The target is the coenzyme Q-binding protein COQ10 START domain-containing protein from Babesia.

Target sequence: MFKGCKLLFSAKPFHHTTAQLVTVPIDLVYSTVLDVPSYSRFLPWCKRSQWIGEQNLCESSPLCGNRMASLAVDFKIFKESYTSNVSFEHCRYIKAVAADSDLFDTLDTVWEFKSQGDNTLIDFYITFKFHRELYQAISSSLGHMLTATMLEHFVKECHRCHRRQRLTQ

Starting antibody Fv, numbered sequentially along each chain: VH: EVQLVESGGGLVQPGGSLRLSCAASGFTDSLDEDHWVRQAPGKGLEWVGAIIAYYGYANYADSVKGRFTISADTSKNTAYLQMNSLRAEDTAVYYCARLVISPDDKLTTYWGQGTLVTVSS VL: DIQMTQSPSSLSASVGDRVTITCRASQVISSLLAWYQQKPGKAPKLLIYAASKLQSGVPSRFSGSGSGTDFTLTISSLQPEDFATYYCQQFYDSGWTFGQGTKVEIK

Predicted complex (target, then binder):
């Protein structure tokens, strides 16, 4: 109890959820979000994004598994390189859990996908907590900004890929 | 070191519009948030809203949502408060305040001198 | 919305007195509380951040304490320049809220 005597008074992680319907088929939406190496091309704050090591597939299916990723982000206010454990299940979810971050105690994102006809419903979840407690002062603003811009850029990329796919058919 | 100067206050009729500016001098970090705080005559401090200028993301107090808009021009180091559909209860001195959190775990707020907005028939 | 309740709303004190002002948050805000001093016709001035950390240039007679929901500003020996209104403010959320203010008047 007293070893963690500030637990009742500690800042809680920021958490935010949102949903968006995207007029792109679910396979393409899923593959766009799973394409970590492409992130640095279309996310303005992402300076480097790459897989590290081998993926680990579920024994029961090659359509689920996990893989480590290396990311470098530059929000001007924060610069950070970290690794993320990305777990996935085909056209169901993609979850990223940050590790080895100096800036964040917790940084988790979850994408959930559901087919709605020829379209895709995305549920997006973000949870983070800064290591430095004073950064709580900007966490709500930053969290809402990150959610909005993540969805904006990924949705634009989904549409770009969809247009390219139609042209090559 | 950082100086903030509000401008654009004045007398306006109910239902009117007014745009306030907050010009900053000195260094601006992308961590900085620009806040608007108002104080009605003889009353306490009331938060109006804030923006992360670099990203253009603003949030607002419920009392002003839908009527006020906060924007910024980072090339001019200036934040703006656009006030529409003004009401008598919006009469106040309007301050801009910059929140700065330093890498060495210190927090500072810088405040302008305030600009008076009077909403009266 | 996090409500901040200050007490007292006003007090009278003499130079040299110890002054204590309290602030209560409607929910747990950790230590993410600031204290401001405001003199008539002037902008607020930050005294204390993170409940107890003294802002640069602020006299050491000012101190802050508390965590969670209950916070205190103390002036150990009131000086003539300390007659002002004091506000607490939470920065646990990006949307600030202030206490109602405490006016410290000369007796």
């Amino acid at each position: 109890m007293f070893k963690g005597c500030k637990l009742l008074f500690s800042a809680k992680p920021f958490h935010h959820t949102t949903a968006q319907l995207v007029t792109v088929p679910i396979d393409l939406v899923y593959s766009t979000v799973l394409d970590v190496p492409s992130y640095s091309r279309f996310l303005p704050w992402c300076k480097r994004s790459q897989w590290i090591g081998e993926q680990n597939l579920c024994e029961s299916s090659p359509l689920c598994g996990n893989r480590m990723a290396s990311l470098a982000v530059d929000f001007k206010i924060f610069k950070e390189s970290y690794t993320s454990n990305v777990s996935f299940e085909h056209c169901r979810y993609i979850k990223a859990v940050a590790a080895d971050s100096d800036l964040f105690d917790t940084l988790d994102t979850v994408w959930e996908f559901k087919s709605q006809g020829d379209n895709t419903l995305i549920d997006f979840y973000i949870t983070f907590k800064f290591h430095r407690e004073l950064y709580q002062a900007i966490s709500s603003s930053l969290g809402h900004m990150l959610t909005a811009t993540m969805l904006e850029h990924f949705v634009k990329e989904c549409h770009r890929c969809h247009r390219r796919q139609r042209l090559t058919q | 070191e950082v100086q903030l100067v509000e401008s654009g206050g004045g007398l306006v009729q109910p239902g009117g519009s007014l745009r306030l500016s907050c010009a900053a001098s000195g260094f601006t970090d992308s961590l900085d948030e620009d806040h608007w705080v108002r104080q009605a005559p003889g009353k306490g401090l009331e938060w109006v809203g804030a923006i992360i200028a670099y990203y253009g993301y603003a949030n607002y107090a419920d009392s002003v949502k839908g009527r006020f808009t906060i924007s910024a021009d980072t090339s001019k180091n200036t934040a703006y408060l656009q006030m529409n559909s003004l009401r008598a209860e919006d009469t106040a001195v309007y301050y801009c305040a910059r929140l700065v959190i330093s890498p060495d775990d210190k927090l500072t707020t810088y405040w302008g001198q305030g600009t008076l907005v009077t909403v009266s028939s | 919305d996090i409500q901040m309740t200050q007490s007292p709303s006003s007090l009278s004190a003499s130079v040299g007195d110890r002054v204590t002002i309290t602030c209560r948050a409607s929910q747990v805000i950790s230590s993410l509380l600031a204290w401001y001093q405001q003199k008539p016709g002037k902008a607020p001035k930050l005294l204390i951040y993170a409940a107890s950390k003294l802002q640069s240039g602020v006299p050491s007679r000012f101190s802050g304490s508390g965590s969670g929901t209950d916070f205190t500003l103390t002036i150990s020996s009131l000086q003539p320049e300390d007659f002002a209104t004091y506000y607490c403010q939470q920065f646990y959320d990006s949307g600030w809220t202030f206490g109602q203010g405490t006016k410290v008047e000369i007796k």

Every structure and outcome here is a model's prediction, and none has been measured experimentally.

## Trial 1

Is the effect of heavy-chain L31T with light-chain L32I on affinity enhancing, neutral or detrimental?

Prediction: Strongly detrimental, compared with the parent sequence (the best design so far, here the starting one).

Heavy-chain L31 rests against target I77, F78 and I138, while light-chain L32 meets target E133, L134 and Q136. With both replaced, the model cannot place the antibody reliably. Threonine offers less hydrophobic surface and isoleucine branches closer to the backbone, so either could spoil the fit.

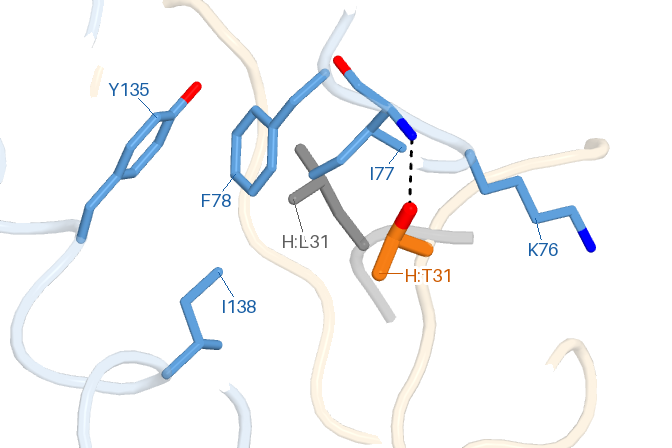
Heavy-chain L31T beside target I77, F78 and I138, with the old side chain gray, the new one orange and target residues blue. Each close-up shows one of several predicted models, with close polar atoms joined by dashes; the description keeps to bonds found in a majority of the models.

## Trial 2

Would you expect heavy-chain I101M and P103D to help the binder engage the target?

Prediction: No, they should hinder engagement severely.

In CDR-H3, I101 lies against target L134 and Y135, and P103 grazes R132 and Y135. The variant has no dependable binding mode. Both replacements add flexibility, which may unsettle the loop, but their effects cannot be separated.

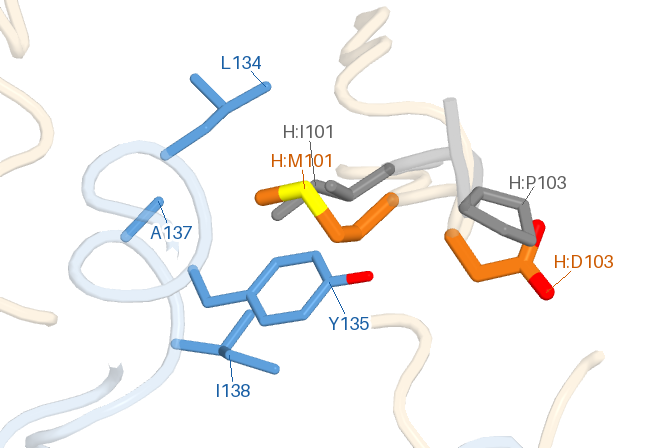
Heavy-chain I101M and P103D near target L134, Y135, A137 and I138.

## Trial 3

With heavy-chain P103I alone, would the binder hold the target more firmly?

Prediction: No, less firmly.

Isoleucine only brushes target I77 and Y135. Despite some gains elsewhere, light-chain L32 loses target L134, and light-chain S94 loses backbone hydrogen bonds to target A137 and S140. Proline probably matters more for loop shape than for direct contact.

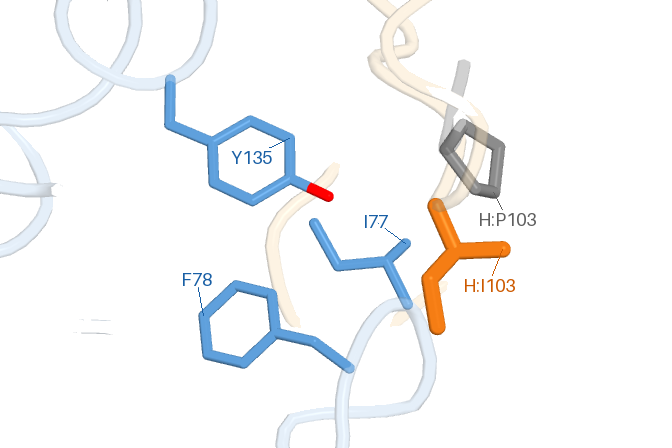
Heavy-chain P103I near target I77, F78 and Y135.

## Trial 4

Do heavy-chain D105L and light-chain Y49V compromise binding relative to the parent sequence?

Prediction: Yes, badly.

Heavy-chain D105 lightly touches target R132 and L134, and the light-chain framework residue Y49 leans on L134. No trustworthy complex emerges after the change. Losing a negative charge near the arginine could be responsible, as could losing the ring over the leucine.

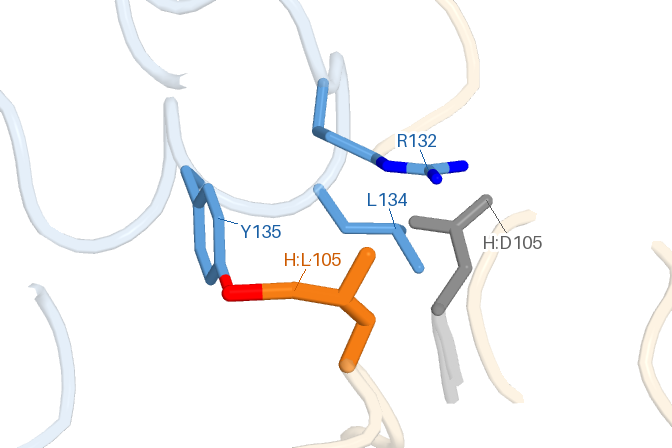
Heavy-chain D105L near target R132, L134 and Y135.

## Trial 5

How does light-chain Y49W look for binding?

Prediction: Unremarkable, with binding about unchanged.

Tryptophan covers target L134 as tyrosine does, suggesting that either aromatic ring serves. Heavy-chain D105 gains a salt bridge to target R132, while light-chain L32 loses target E133. The parent sequence keeps Y49.

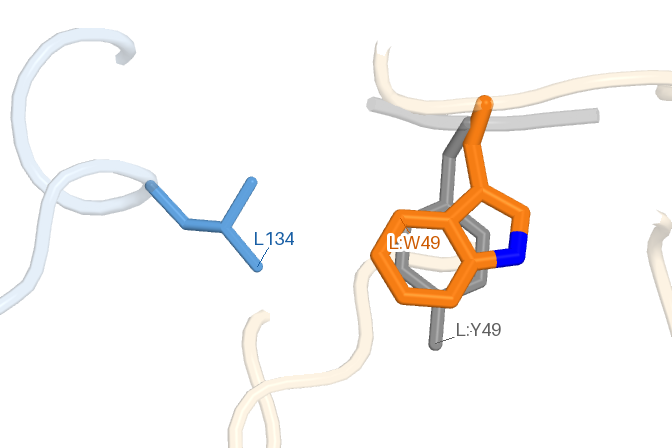
Light-chain Y49W beside target L134.

## Trial 6

Should heavy-chain D29F and I52L raise concern about binding?

Prediction: No, they should enhance it.

D29 in CDR-H1 skims target K76 and I77, whereas F29 makes no consistent contact. In CDR-H2, L52 meets target S141 just as I52 does. Heavy-chain Y57 now also reaches S141, and light-chain S94 adds hydrogen bonds to target S140. The benefit may be an indirect improvement in seating, and neither replacement can claim it alone. Both are carried forward.

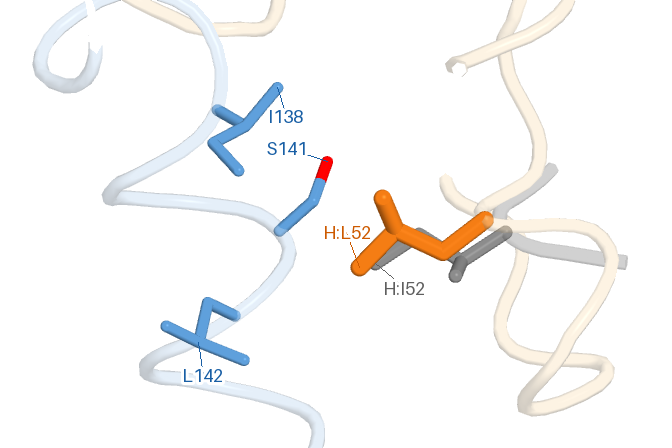
Heavy-chain I52L beside target I138, S141 and L142.

## Trial 7

How would you classify the effect of heavy-chain Y57I with P103E on affinity?

Prediction: Detrimental.

Y57 spans target S141, H144 and M145, but isoleucine retains only M145. E103 keeps the backbone hydrogen bond that P103 makes to target R132 in this parent sequence. Reduced coverage of the helix is a plausible cause, as is the removal of proline.

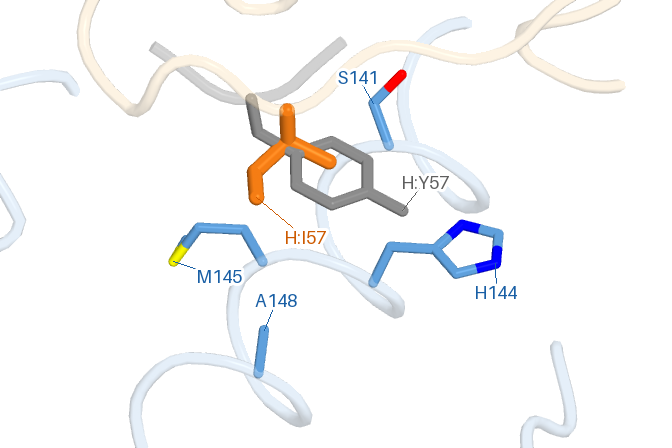
Heavy-chain Y57I near target S141, H144, M145 and A148.

## Trial 8

Would you expect heavy-chain Y55L and light-chain L32R to improve engagement?

Prediction: No, engagement should be far poorer.

Heavy-chain Y55 hydrogen-bonds to the backbone of target F75 and nestles among F75, I77 and M145. Light-chain L32 contacts target E133 and Q136. The model finds no convincing placement for the variant. Leucine cannot supply the tyrosine's hydrogen bond, and arginine may be too long for its site, even with E133 nearby.

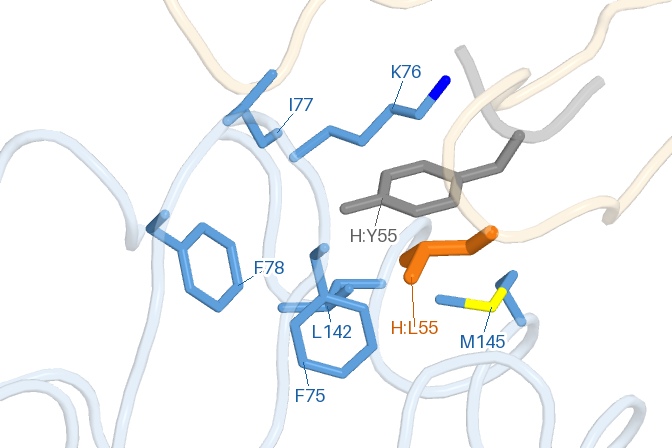
Heavy-chain Y55L among target F75, I77, L142 and M145.

## Trial 9

If the binder carried heavy-chain E33M, would its grip be firmer?

Prediction: Yes, firmer.

E33 touches target I138 and hydrogen-bonds to S141. Methionine gives up that bond but lies against both residues. Heavy-chain L99 also reaches target A137, and light-chain S94 gains a hydrogen bond to the I138 backbone. A flexible nonpolar side chain probably suits this hydrophobic helix face better than a charged one. M33 joins the parent sequence.

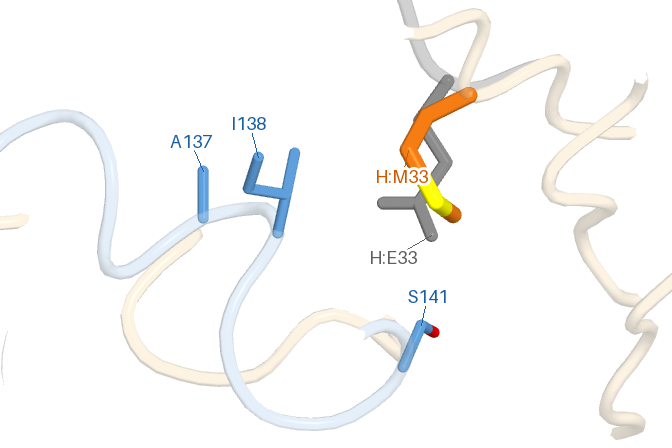
Heavy-chain E33M beside target A137, I138 and S141.

## Trial 10

Do heavy-chain L31I and T109V compromise binding relative to the parent sequence?

Prediction: No, they improve it.

L31 contacts target I77 and I138, whereas I31 sits against I77, F78 and Y135. Heavy-chain Y54 gains a backbone hydrogen bond to target K76, and heavy-chain Y55 extends to target K76 and L142. Position 109 has no stable target contact before or after. A better hydrophobic fit at 31 is the likelier explanation, though it is not tested separately. Both replacements are kept.

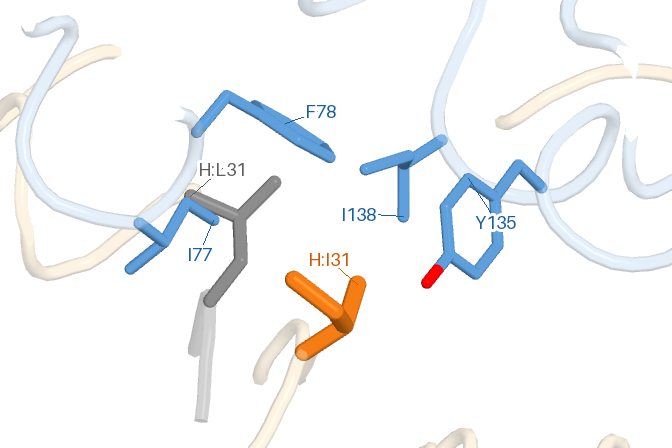
Heavy-chain L31I near target I77, F78, Y135 and I138, with the old binder laid onto the new pose.

## Trial 11

How do light-chain V28F and F91L look for binding?

Prediction: About level with the parent sequence.

V28 in CDR-L1 only grazes target F9, while F28 spreads across F9, S10 and K12. In CDR-L3, F91 presses on target L134 and A137, but L91 merely brushes Q136 and A137. Gain and loss may cancel, or both may be minor. Neither replacement is kept.

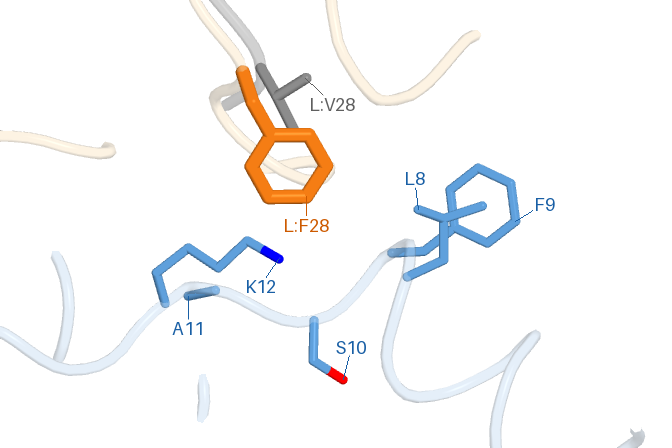
Light-chain V28F beside target F9, S10 and K12.

## Trial 12

Are heavy-chain I31V and light-chain F91N a worry for binding?

Prediction: No, they seem to leave it about the same.

Valine preserves the contacts of heavy-chain I31 with target I77, F78 and Y135. Light-chain N91 loses target L134 and only skims Q136 and A137. As in trial 11, light-chain L32 picks up L134, which may compensate for the missing ring. The parent sequence stands.

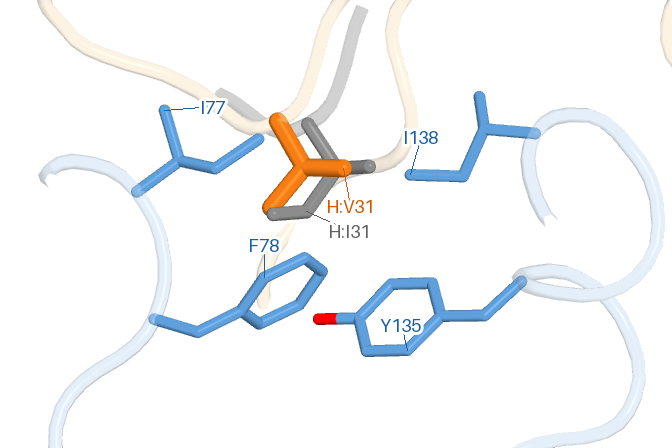
Heavy-chain I31V near target I77, F78, Y135 and I138.

## Trial 13

Is light-chain D93G enhancing, neutral or detrimental for affinity?

Prediction: Strongly detrimental.

D93 hydrogen-bonds to target S140, and glycine makes no lasting contact. The heavy chain is affected too: F29 loses target I77, Y55 loses L142, and N59 loses its hydrogen bond to S141. Such widespread losses suggest that the aspartate helps position the whole interface, although glycine's flexibility may also loosen CDR-L3.

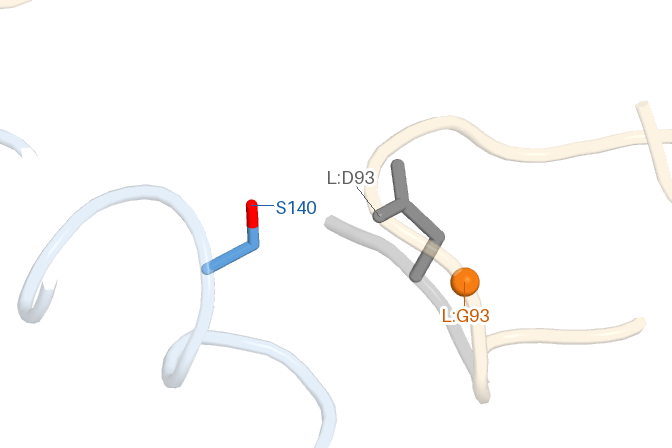
Light-chain D93G beside target S140.

## Trial 14

Would you expect light-chain S30F and F91V to help engagement?

Prediction: No, they should hinder it.

S30 hydrogen-bonds to target E133 and the F9 backbone. Phenylalanine touches S10, A11 and K12 but forms neither bond. V91 keeps only a faint contact with target A137, and light-chain Y92 loses target A11 and its hydrogen bond to the K12 backbone. Since other replacements of F91 are tolerated, suspicion falls on S30F, but valine may contribute.

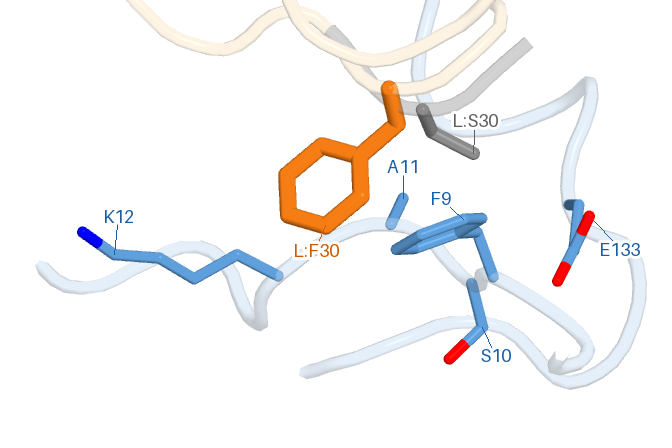
Light-chain S30F near target F9, S10, A11, K12 and E133.

## Trial 15

With heavy-chain F29L and Y55L, would the binder hold on more firmly?

Prediction: No, about as firmly as before.

F29, which touches target I77 in this parent sequence, gives way to a leucine touching K76. L55 retains target F75 and M145 but loses K76, I77, L142 and the hydrogen bond to F75. The contacts do not explain why this costs so little. The result points toward light-chain L32R as the problem in trial 8, although the backgrounds differ. Neither replacement is kept.

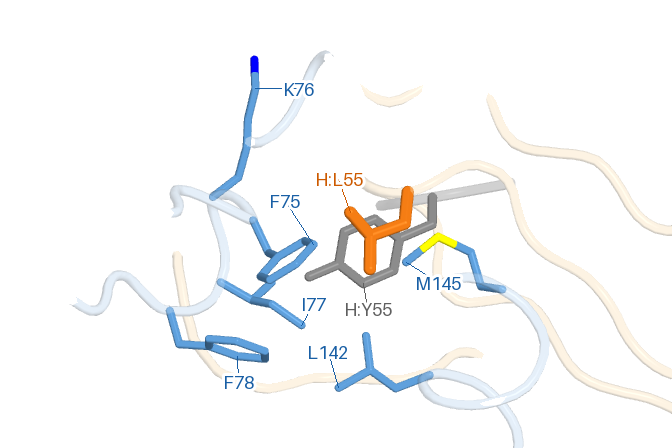
Heavy-chain Y55L near target F75, K76, I77, L142 and M145.

## Trial 16

Does heavy-chain L52S compromise binding relative to the parent sequence?

Prediction: Yes, it weakens it.

L52 by now fits against target I138, S141 and L142, while serine hardly reaches the first two. Heavy-chain Y57 also loses target M145, and heavy-chain N59 loses its bond to S141. A small polar residue probably leaves this hydrophobic site underfilled.

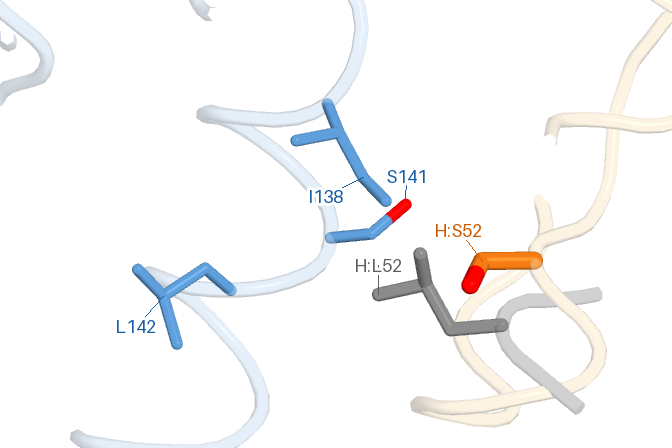
Heavy-chain L52S beside target I138, S141 and L142.

## Trial 17

How does heavy-chain M33D look for binding?

Prediction: Poor, as binding deteriorates.

M33 rests on target I138, whereas aspartate only just reaches A137 and I138. Light-chain S94 also loses its hydrogen bond to the I138 backbone. Both acidic residues tried here fall behind methionine, supporting a preference for a nonpolar side chain.

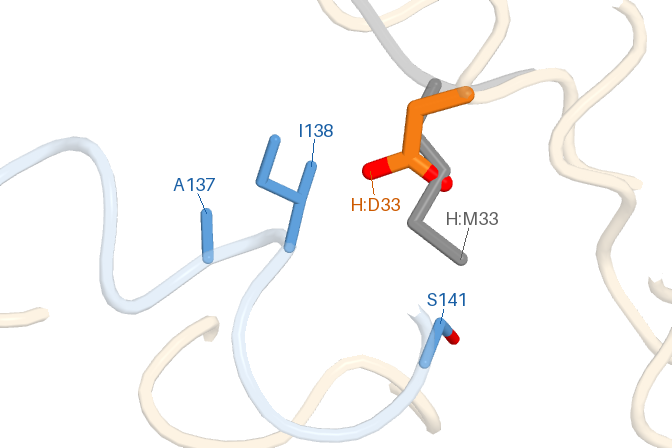
Heavy-chain M33D near target A137, I138 and S141.

## What the predictions favor

The best design comes from trial 10 and is predicted to bind far better than the start, with a confidently modelled interface. It carries heavy-chain D29F, L31I, E33M, I52L and T109V, and its light chain is unchanged.

Final sequence: VH: EVQLVESGGGLVQPGGSLRLSCAASGFTFSIDMDHWVRQAPGKGLEWVGAILAYYGYANYADSVKGRFTISADTSKNTAYLQMNSLRAEDTAVYYCARLVISPDDKLTVYWGQGTLVTVSS VL: DIQMTQSPSSLSASVGDRVTITCRASQVISSLLAWYQQKPGKAPKLLIYAASKLQSGVPSRFSGSGSGTDFTLTISSLQPEDFATYYCQQFYDSGWTFGQGTKVEIK

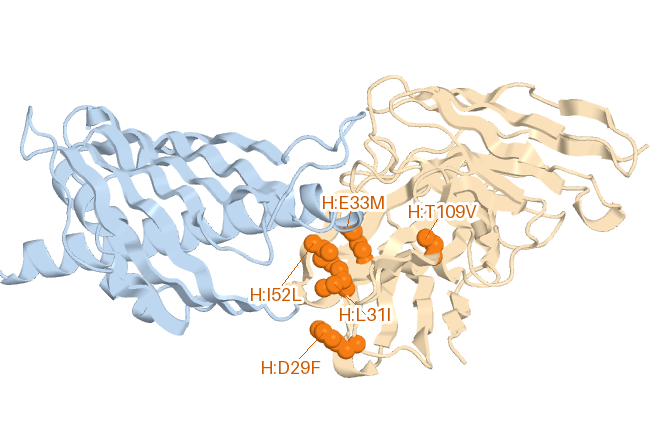
The final complex, with the target pale blue, the binder pale orange and side chains that differ from the start as orange spheres.

The predictions favor hydrophobic cover for the target's L134–M145 helix and F75–F78 loop. On the heavy chain, this means isoleucine or valine at 31, methionine at 33 and leucine at 52, supported by Y55, Y57 and I101. Light-chain 49 accepts tyrosine or tryptophan against target L134.

They also favor keeping the light chain's hydrogen bonds: S30 to target F9 and E133, Y92 to K12 and Q136, and D93 and S94 around S140. Light-chain 28 and 91 and heavy-chain 29 and 55 show some latitude, though only in paired replacements.

The clearest things to avoid are an acid at heavy-chain 33, serine at heavy-chain 52 and glycine at light-chain 93. Every variant that replaces heavy-chain P103 or light-chain L32 is also predicted to bind worse, although L32 is never changed alone.